A minibinder against a colicin E3-like ribonuclease domain

The binder covers a surface built from loops, short stretches of helix and strands, where positively charged side chains lie among prolines and small polar residues. That surface belongs to a colicin E3-like ribonuclease domain-containing protein from Paenibacillus, and the binder is a helical minibinder of 93 residues.

Target sequence: MKTSTDWTGIPGSKYPLLMALRPTNMRNKNQRIYRDAQGYYYHKDALHSEVEVYDTRGKHLGVKTPEGDWHPKKGQDKRKTLKGII

Starting binder sequence: SRELAEREVEILSSYLSSKKPYDAGYFKRTLERIISDTKNSKDPTLQVLYKFSESMYEDVRKGKTSLKEAVDGFKDFIESDELPELREALRSQ

Modelled complex:
């Protein structure tokens, strides 16, 4: 078994990426949405050690690691949106 | 800083047991105390509490969220598993 941090059981408030961001009063898929200074939106994934990233209009931009690096293989998924939430 | 964490638990415990959580003055003063206590804390849990409290205070002040939405969201936040150390401390009251 490979050793790695399984972030799915760790609260988003503890993710290096998210702890620097402003938590909001909103949730997507029961995950708290955080906002950066540029107005982009973020929330952890329930099933993977990943963070979904959205632009100021709620359009999905891609996936980051909990540490804040862009995911090397996962990118934009145009089916994902925060429309109707933000 | 340990004493500050215990103070926040007392403040939040009092707020959660309040008969008037939707009183605007009480909500505002509660957030002001938390913000003042936690703004410069190096404790990660208190920093998250600070950022949420400051965001909610400003959003209500600017009219970006209603008082009801802010109170409901604040209670959801402090009772959630997003701050497990704080929630555990509150249960010990």
């Amino acid at each position: 078994m490979k050793t790695s941090t399984d972030w799915t059981g760790i609260p988003g408030s503890k993710y290096p990426l998210l702890m620097a961001l402003r938590p909001t009063n909103m949730r997507n898929k029961n995950q708290r949405i955080y906002r950066d200074a540029q107005g982009y939106y973020y929330h952890k994934d329930a099933l993977h050690s990943e963070v979904e990233v959205y632009d100021t209009r709620g359009k999905h931009l891609g996936v980051k690691t909990p540490e804040g690096d862009w995911h090397p293989k996962k990118g934009q998924d145009k089916r994902k949106t925060l429309k109707g939430i933000i | 800083s340990r004493e500050l964490a215990e103070r926040e638990v007392e403040i939040l415990s009092s707020y959660l047991s309040s008969k008037k959580p939707y009183d605007a003055g009480y909500f505002k003063r509660t957030l002001e105390r938390i913000i003042s206590d936690t703004k410069n804390s190096k404790d990660p849990t208190l920093q998250v509490l600070y950022k949420f409290s400051e965001s909610m205070y400003e959003d209500v002040r600017k009219g970006k969220t209603s008082l009801k939405e802010a109170v409901d969201g604040f209670k959801d936040f402090i009772e959630s598993d997003e701050l497990p150390e704080l929630r555990e401390a509150l249960r010990s009251q």

The binder's third helix runs past Ser13 and the stretch from Met19 to Asn25 of the target. Its fourth helix and the following loop face the strand residues Arg27 and Arg32, and its fifth helix reaches Lys14. All structures and effects described here are computed, and none has been confirmed by experiment. Each mutant is made from the baseline, meaning the best design so far, and is compared with it. Changes always refer to the binder.

1. Introduced together into the baseline, E69Q and S80A leave predicted binding about the same. Binder Glu69, in the fourth helix, makes a backbone hydrogen bond with target Asn25, and glutamine preserves it. In the loop, Ser80 only grazes target Arg27, and alanine just brushes Arg27 and Arg32. Neither the lost charge nor the lost hydroxyl seems to do much work here. The starting design remains the baseline.

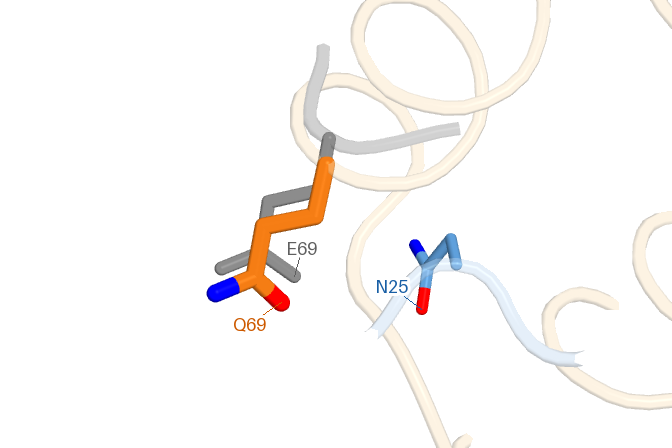
E69Q beside target Asn25, with the old side chain in gray, the new one in orange and the target in blue. Dashes in these pictures mark polar contacts in a single prediction; some don't hold up in repeat predictions, and the text doesn't count them.

2. If E82N is made, the binder is predicted to bind far more weakly. Its loop residue Glu82 forms salt bridges with target Arg27 and Arg32, lies against Arg32 and makes a backbone hydrogen bond with Ser13. With asparagine, the binder can no longer be placed reliably on the target. The amide is both shorter and neutral, and losing the charge beside the arginines is a likely cause. Glu82 stays.

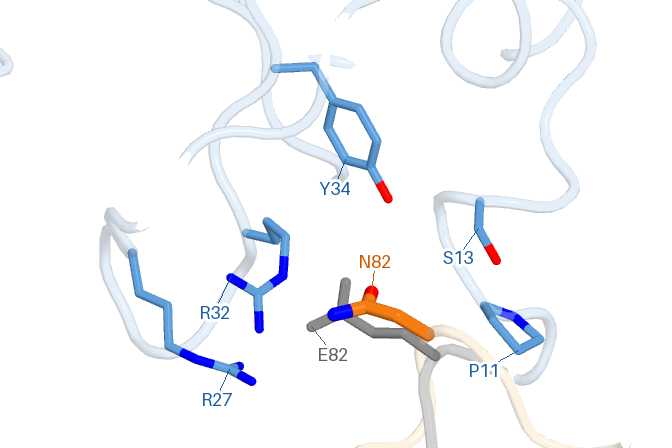
E82N laid onto the earlier design's pose, near target Ser13, Arg27 and Arg32.

3. With F52E and L83A on the binder, predicted binding falls far below the baseline. Phe52, in the third helix, rests against target Pro23, while the loop residue Leu83 lightly meets target Ser13. The mutant has no dependable bound arrangement. A carboxylate is a poor substitute for an aromatic ring against proline, but alanine also removes hydrophobic bulk, so the blame cannot be divided. Both changes are dropped.

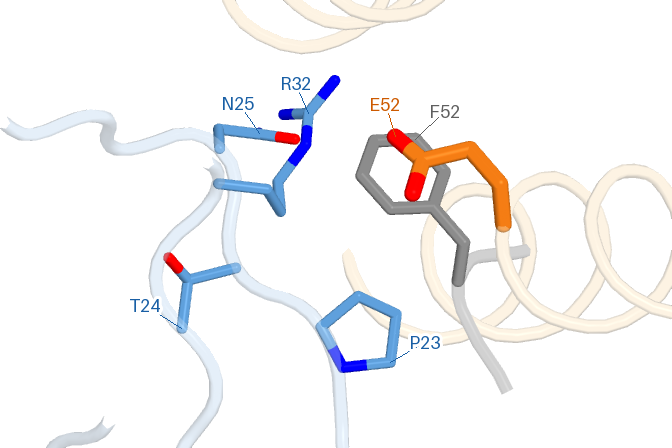
F52E with target Pro23, Thr24, Asn25 and Arg32.

4. In silico, S80Y should lower affinity for the target. Tyrosine makes only the glancing contact with target Arg27 that serine made, and binder Glu82 loses its salt bridge to that arginine. The large ring may disturb the neighboring charge pairing while offering nothing in return. Ser80 is kept.

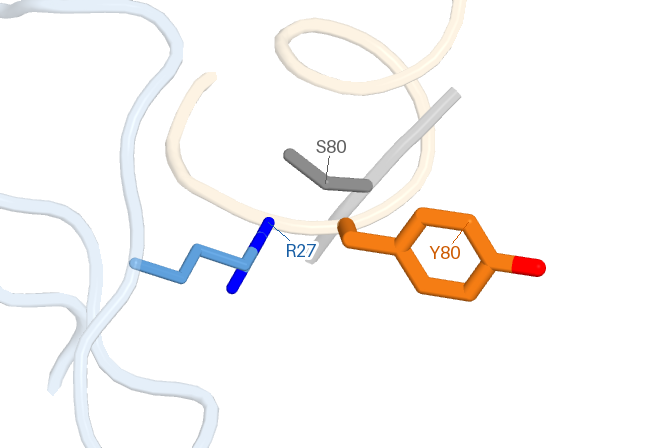
S80Y next to target Arg27.

5. The mutant carrying F52L and E69W is predicted to be a much looser binder than the baseline. Leucine still meets target Pro23, and tryptophan keeps the backbone hydrogen bond with Asn25, but binder Lys51 no longer leans on Pro23. That modest difference does not fully explain so large a loss, which could come from the smaller side chain at 52, the bulkier one at 69, or both. Neither is retained.

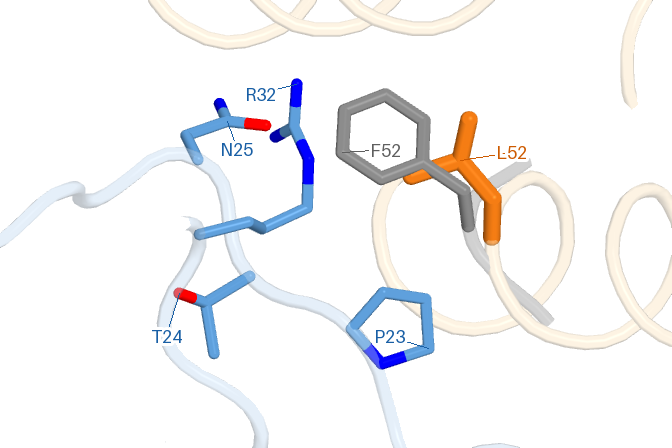
F52L with target Pro23, Thr24, Asn25 and Arg32.

6. Swapped into the baseline, the T45E change impairs predicted binding. Thr45, in the binder's third helix, lies just within reach of target Lys14. A glutamate might be expected to pair with that lysine, yet it finds no lasting partner. Binder Glu85 also loses its salt bridge to Lys14, and a new contact between binder Asp81 and target Pro11 evidently does not compensate. Placing an acid near a base does not guarantee an ion pair, and Thr45 stays.

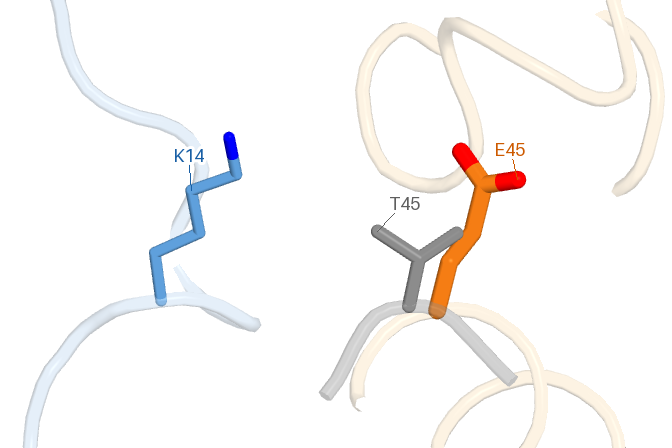
T45E near target Lys14.

7. If L83R is made, the binder is expected to hold the target far less well. Leu83 has only marginal contact with target Ser13, yet with arginine in its place no convincing complex emerges. The leucine may support the loop that presents binder Glu82, or the added positive charge may be unwelcome on this basic surface. The change is discarded.

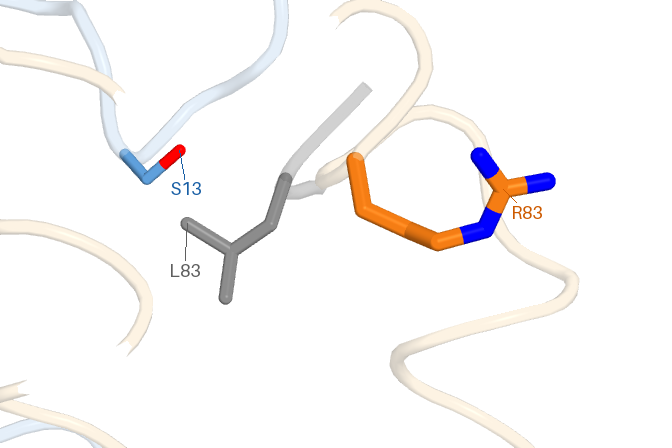
L83R near target Ser13.

8. Putting F77D and E85Y on the binder sends predicted binding sharply down. In the baseline, Phe77 of the fourth helix lies against target Arg32, and Glu85 of the fifth forms a salt bridge with target Lys14. The mutant gives up the ring at one site and the charge at the other, and its position on the target becomes uncertain. Either loss could be responsible, and the baseline is unchanged.

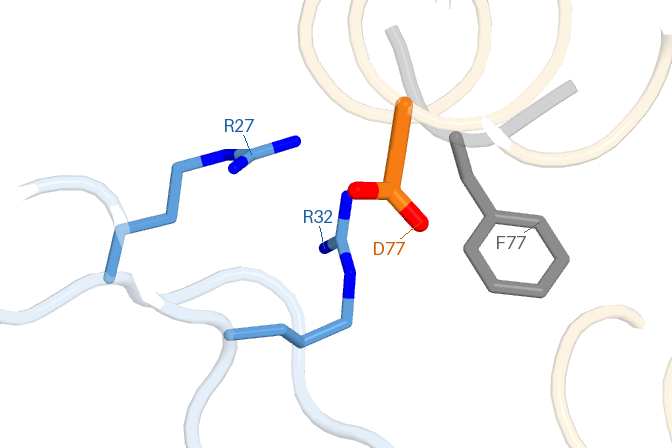
F77D laid onto the earlier design's pose, beside target Arg27 and Arg32.

9. By computation, F77E should weaken affinity. The glutamate does replace the ring's contact with salt bridges to target Arg27 and Arg32, and binder Phe52 and Ser55 gain contacts with Arg32 and Pro23, respectively. However, binder Asp76 loses its salt bridge to Arg32, while Glu82 loses its bridge to Arg27 and its close fit against Arg32. The new acid appears to compete for arginines that already have partners, at the cost of a hydrophobic side chain. Phe77 stays.

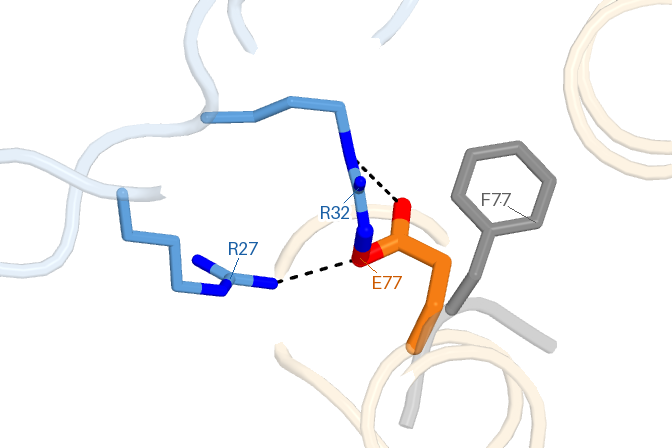
F77E with target Arg27 and Arg32.

10. The E82D mutant is predicted to bind more tightly than the baseline. Aspartate keeps the backbone hydrogen bond with target Ser13, along with the salt bridge and close contact with Arg32, although the bridge to Arg27 is absent in this structure. Binder Phe52 gains contact with target Asn25. The shorter acid may let the binder settle more snugly. Since asparagine is of similar size and fares so poorly, charge seems to be the deciding difference between them. E82D enters the baseline.

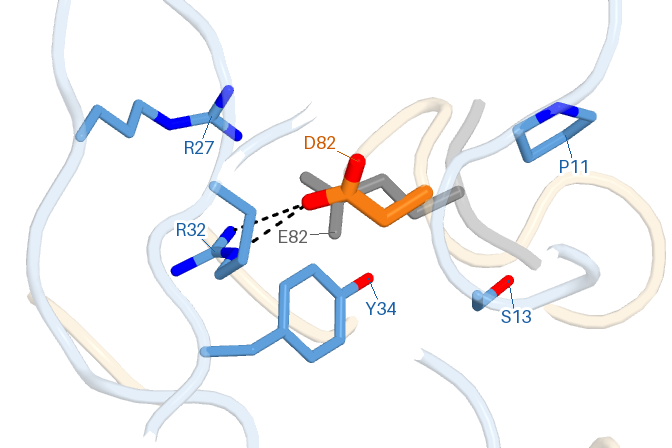
E82D with target Pro11, Ser13, Arg27, Arg32 and Tyr34.

11. Brought into this baseline together, A70F and D82N greatly impair predicted binding. Ala70, in the binder's fourth helix, skims target Asn25, and Asp82 pairs with target Arg32. No trustworthy placement is found for the mutant. Asparagine at 82 is damaging by itself in mutant 2, so this result says little about phenylalanine at 70. Neither change is kept.

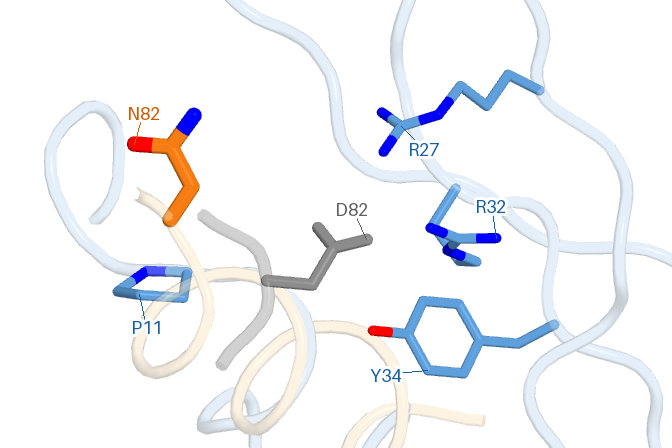
D82N laid onto the earlier design's pose, near target Pro11, Arg27, Arg32 and Tyr34.

12. If F52D and S80D are made, the binder is predicted to bind far worse. Phe52 now spreads across target Pro23, Thr24 and Asn25, while Ser80 sits at the fringe of Arg27 and Arg32. With aspartate at both positions, the bound arrangement is unresolved. A short acid cannot supply the ring's broad nonpolar face, and another beside Asp76 and Asp82 may crowd the binder with negative charge. The effects cannot be separated, and both changes are dropped.

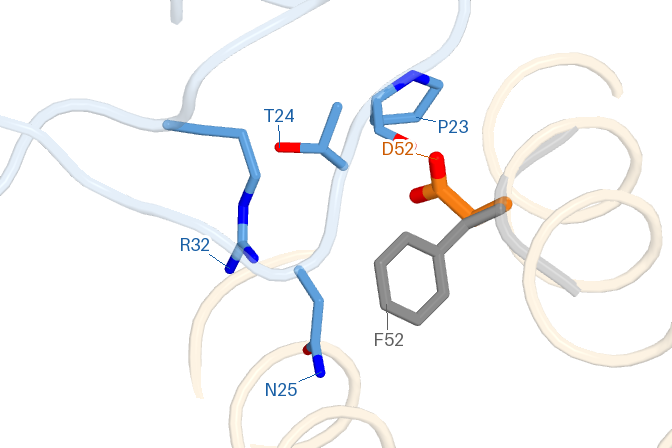
F52D laid onto the earlier design's pose, with target Pro23, Thr24, Asn25 and Arg32.

13. With V48Y and M56I in the binder's third helix, predicted binding rises above the baseline. Valine touches only target Ser13, whereas tyrosine also reaches Pro23 and Tyr34 and forms a hydrogen bond with Tyr34. Isoleucine rests against target Asn25, as methionine did. Nearby, binder Phe52 takes over from Phe77 in lying against Arg32. The tyrosine's reach and polar tip offer a plausible explanation, but neither change is tested alone. Both are carried forward.

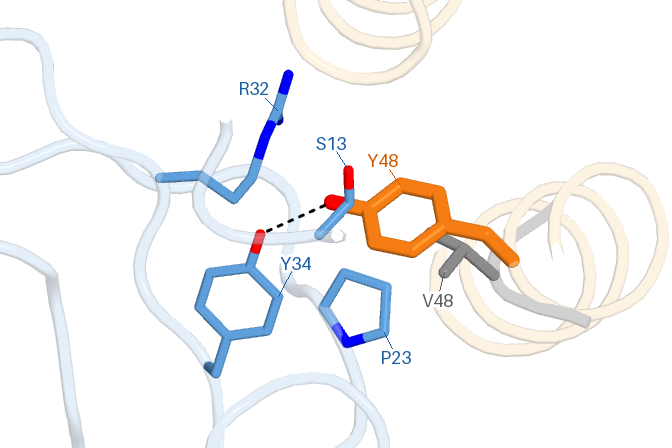
V48Y with target Ser13, Pro23, Arg32 and Tyr34.

14. In silico, I78L should raise affinity for the target. Neither isoleucine nor leucine at this position in the binder's fourth helix makes lasting contact with the target, so the contacts do not explain the gain. Leucine generally suits helices better and may improve the binder's internal packing. I78L joins the baseline.

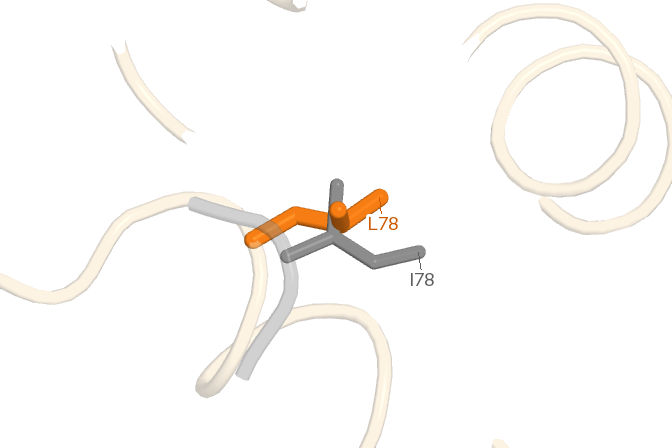
I78L, with no target residue close enough to be drawn.

15. The F77N mutant is likely, by prediction, to be far looser than the baseline. Asparagine actually makes closer contact with target Arg32 than the phenylalanine, which by now only brushes it. The losses lie in the binder's third helix: Tyr48 gives up its hydrogen bond to target Tyr34, Phe52 leaves Arg32, and Ser55 loses a hydrogen bond to the backbone of Pro23. This suggests that a hydrophobic residue at 77 helps position the neighboring helix. Phe77 is retained.

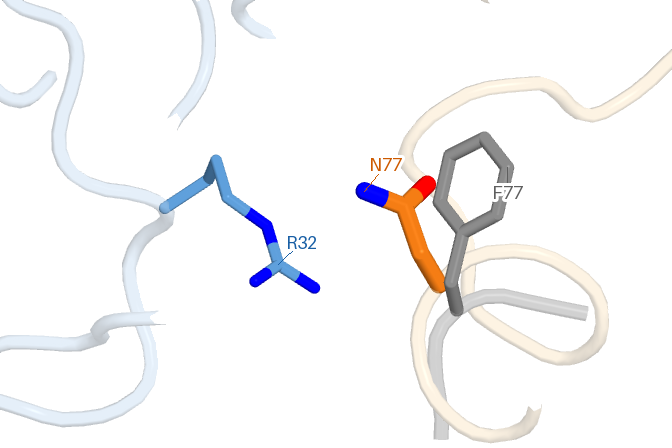
F77N beside target Arg32.

16. Swapped into the baseline, the L83M change does not appreciably alter predicted binding. Methionine, like leucine, makes only faint contact with target Ser13 and Lys14. Set beside the result for arginine, this suggests that the loop position accepts a nonpolar side chain of about leucine's size. The baseline keeps Leu83.

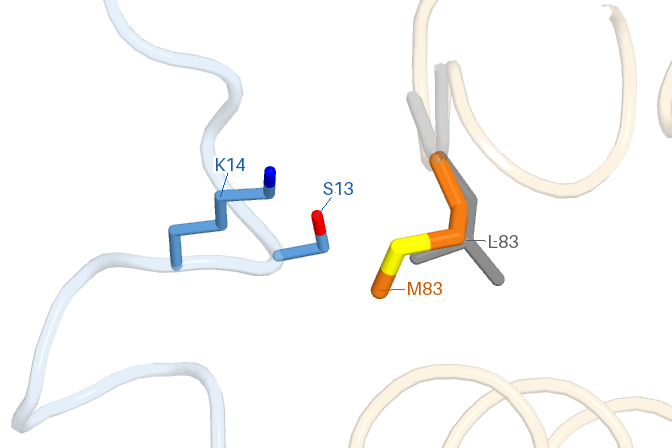
L83M near target Ser13 and Lys14.

17. If F77L is made, the binder is predicted to bind about equally well. Leucine grazes target Arg32 as phenylalanine does, and the loss of binder Phe52's contact with that arginine carries no evident cost. Given the declines with glutamate and asparagine, position 77 seems to need hydrophobic character more than an aromatic ring. The baseline stands.

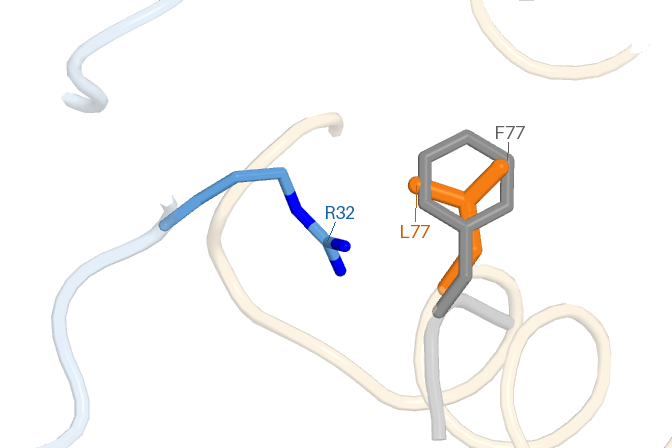
F77L beside target Arg32.

18. With D82K on the binder, predicted binding drops steeply. In the current baseline, Asp82 forms salt bridges with target Arg27 and Arg32, fits against Arg32 and makes the backbone hydrogen bond with Ser13. With lysine, no reliable complex is obtained. Reversing the charge presumably turns attraction to the arginines into repulsion. Asp82 stays.

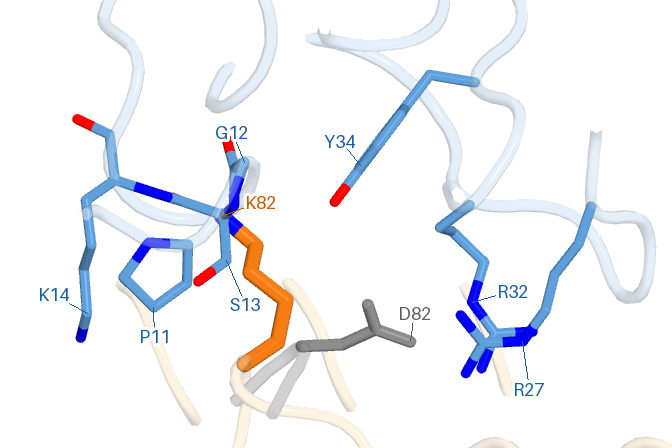
D82K laid onto the earlier design's pose, near target Ser13, Lys14, Arg27 and Arg32.

The best design overall is mutant 14, which carries V48Y, M56I, I78L and E82D. Its modelled interface is well defined, and it is predicted to bind far better than the starting design.

Final binder sequence: SRELAEREVEILSSYLSSKKPYDAGYFKRTLERIISDTKNSKDPTLQYLYKFSESIYEDVRKGKTSLKEAVDGFKDFLESDDLPELREALRSQ

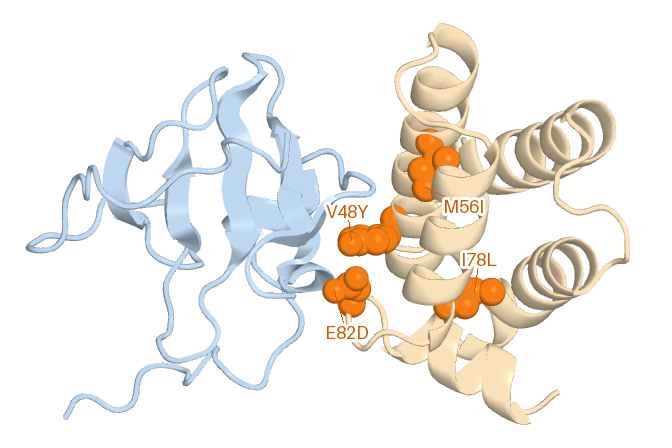
The whole final complex, with the target in pale blue, the binder in pale orange and the side chains that differ from the start as orange spheres.

The predictions favor a binder that meets target Arg27 and Arg32 with well-placed acids. Position 82 shows this most clearly, preferring aspartate to glutamate and faring very poorly with asparagine or lysine. Binder Asp76 shares these arginines, and Glu85 pairs with target Lys14.

Around target Pro23, the favored design offers aromatic side chains. Binder Tyr48 spans Ser13, Pro23 and Tyr34, while Phe52 covers Pro23, Thr24 and Arg32, although both positions are varied only alongside other changes. Binder Lys51 and Ser55 hydrogen-bond to the target backbone at Met19 and Pro23, Ile56 and Glu69 meet Asn25, and Pro84 rests against Pro11.

Behind these contacts, the predictions favor hydrophobic support: phenylalanine or leucine at 77, leucine at 78, and leucine or methionine at 83. They argue against polar residues at 77, arginine at 83, tyrosine at 80 and glutamate at 45. On this basic surface, an extra acid is best avoided where it would disturb a salt bridge that is already in place.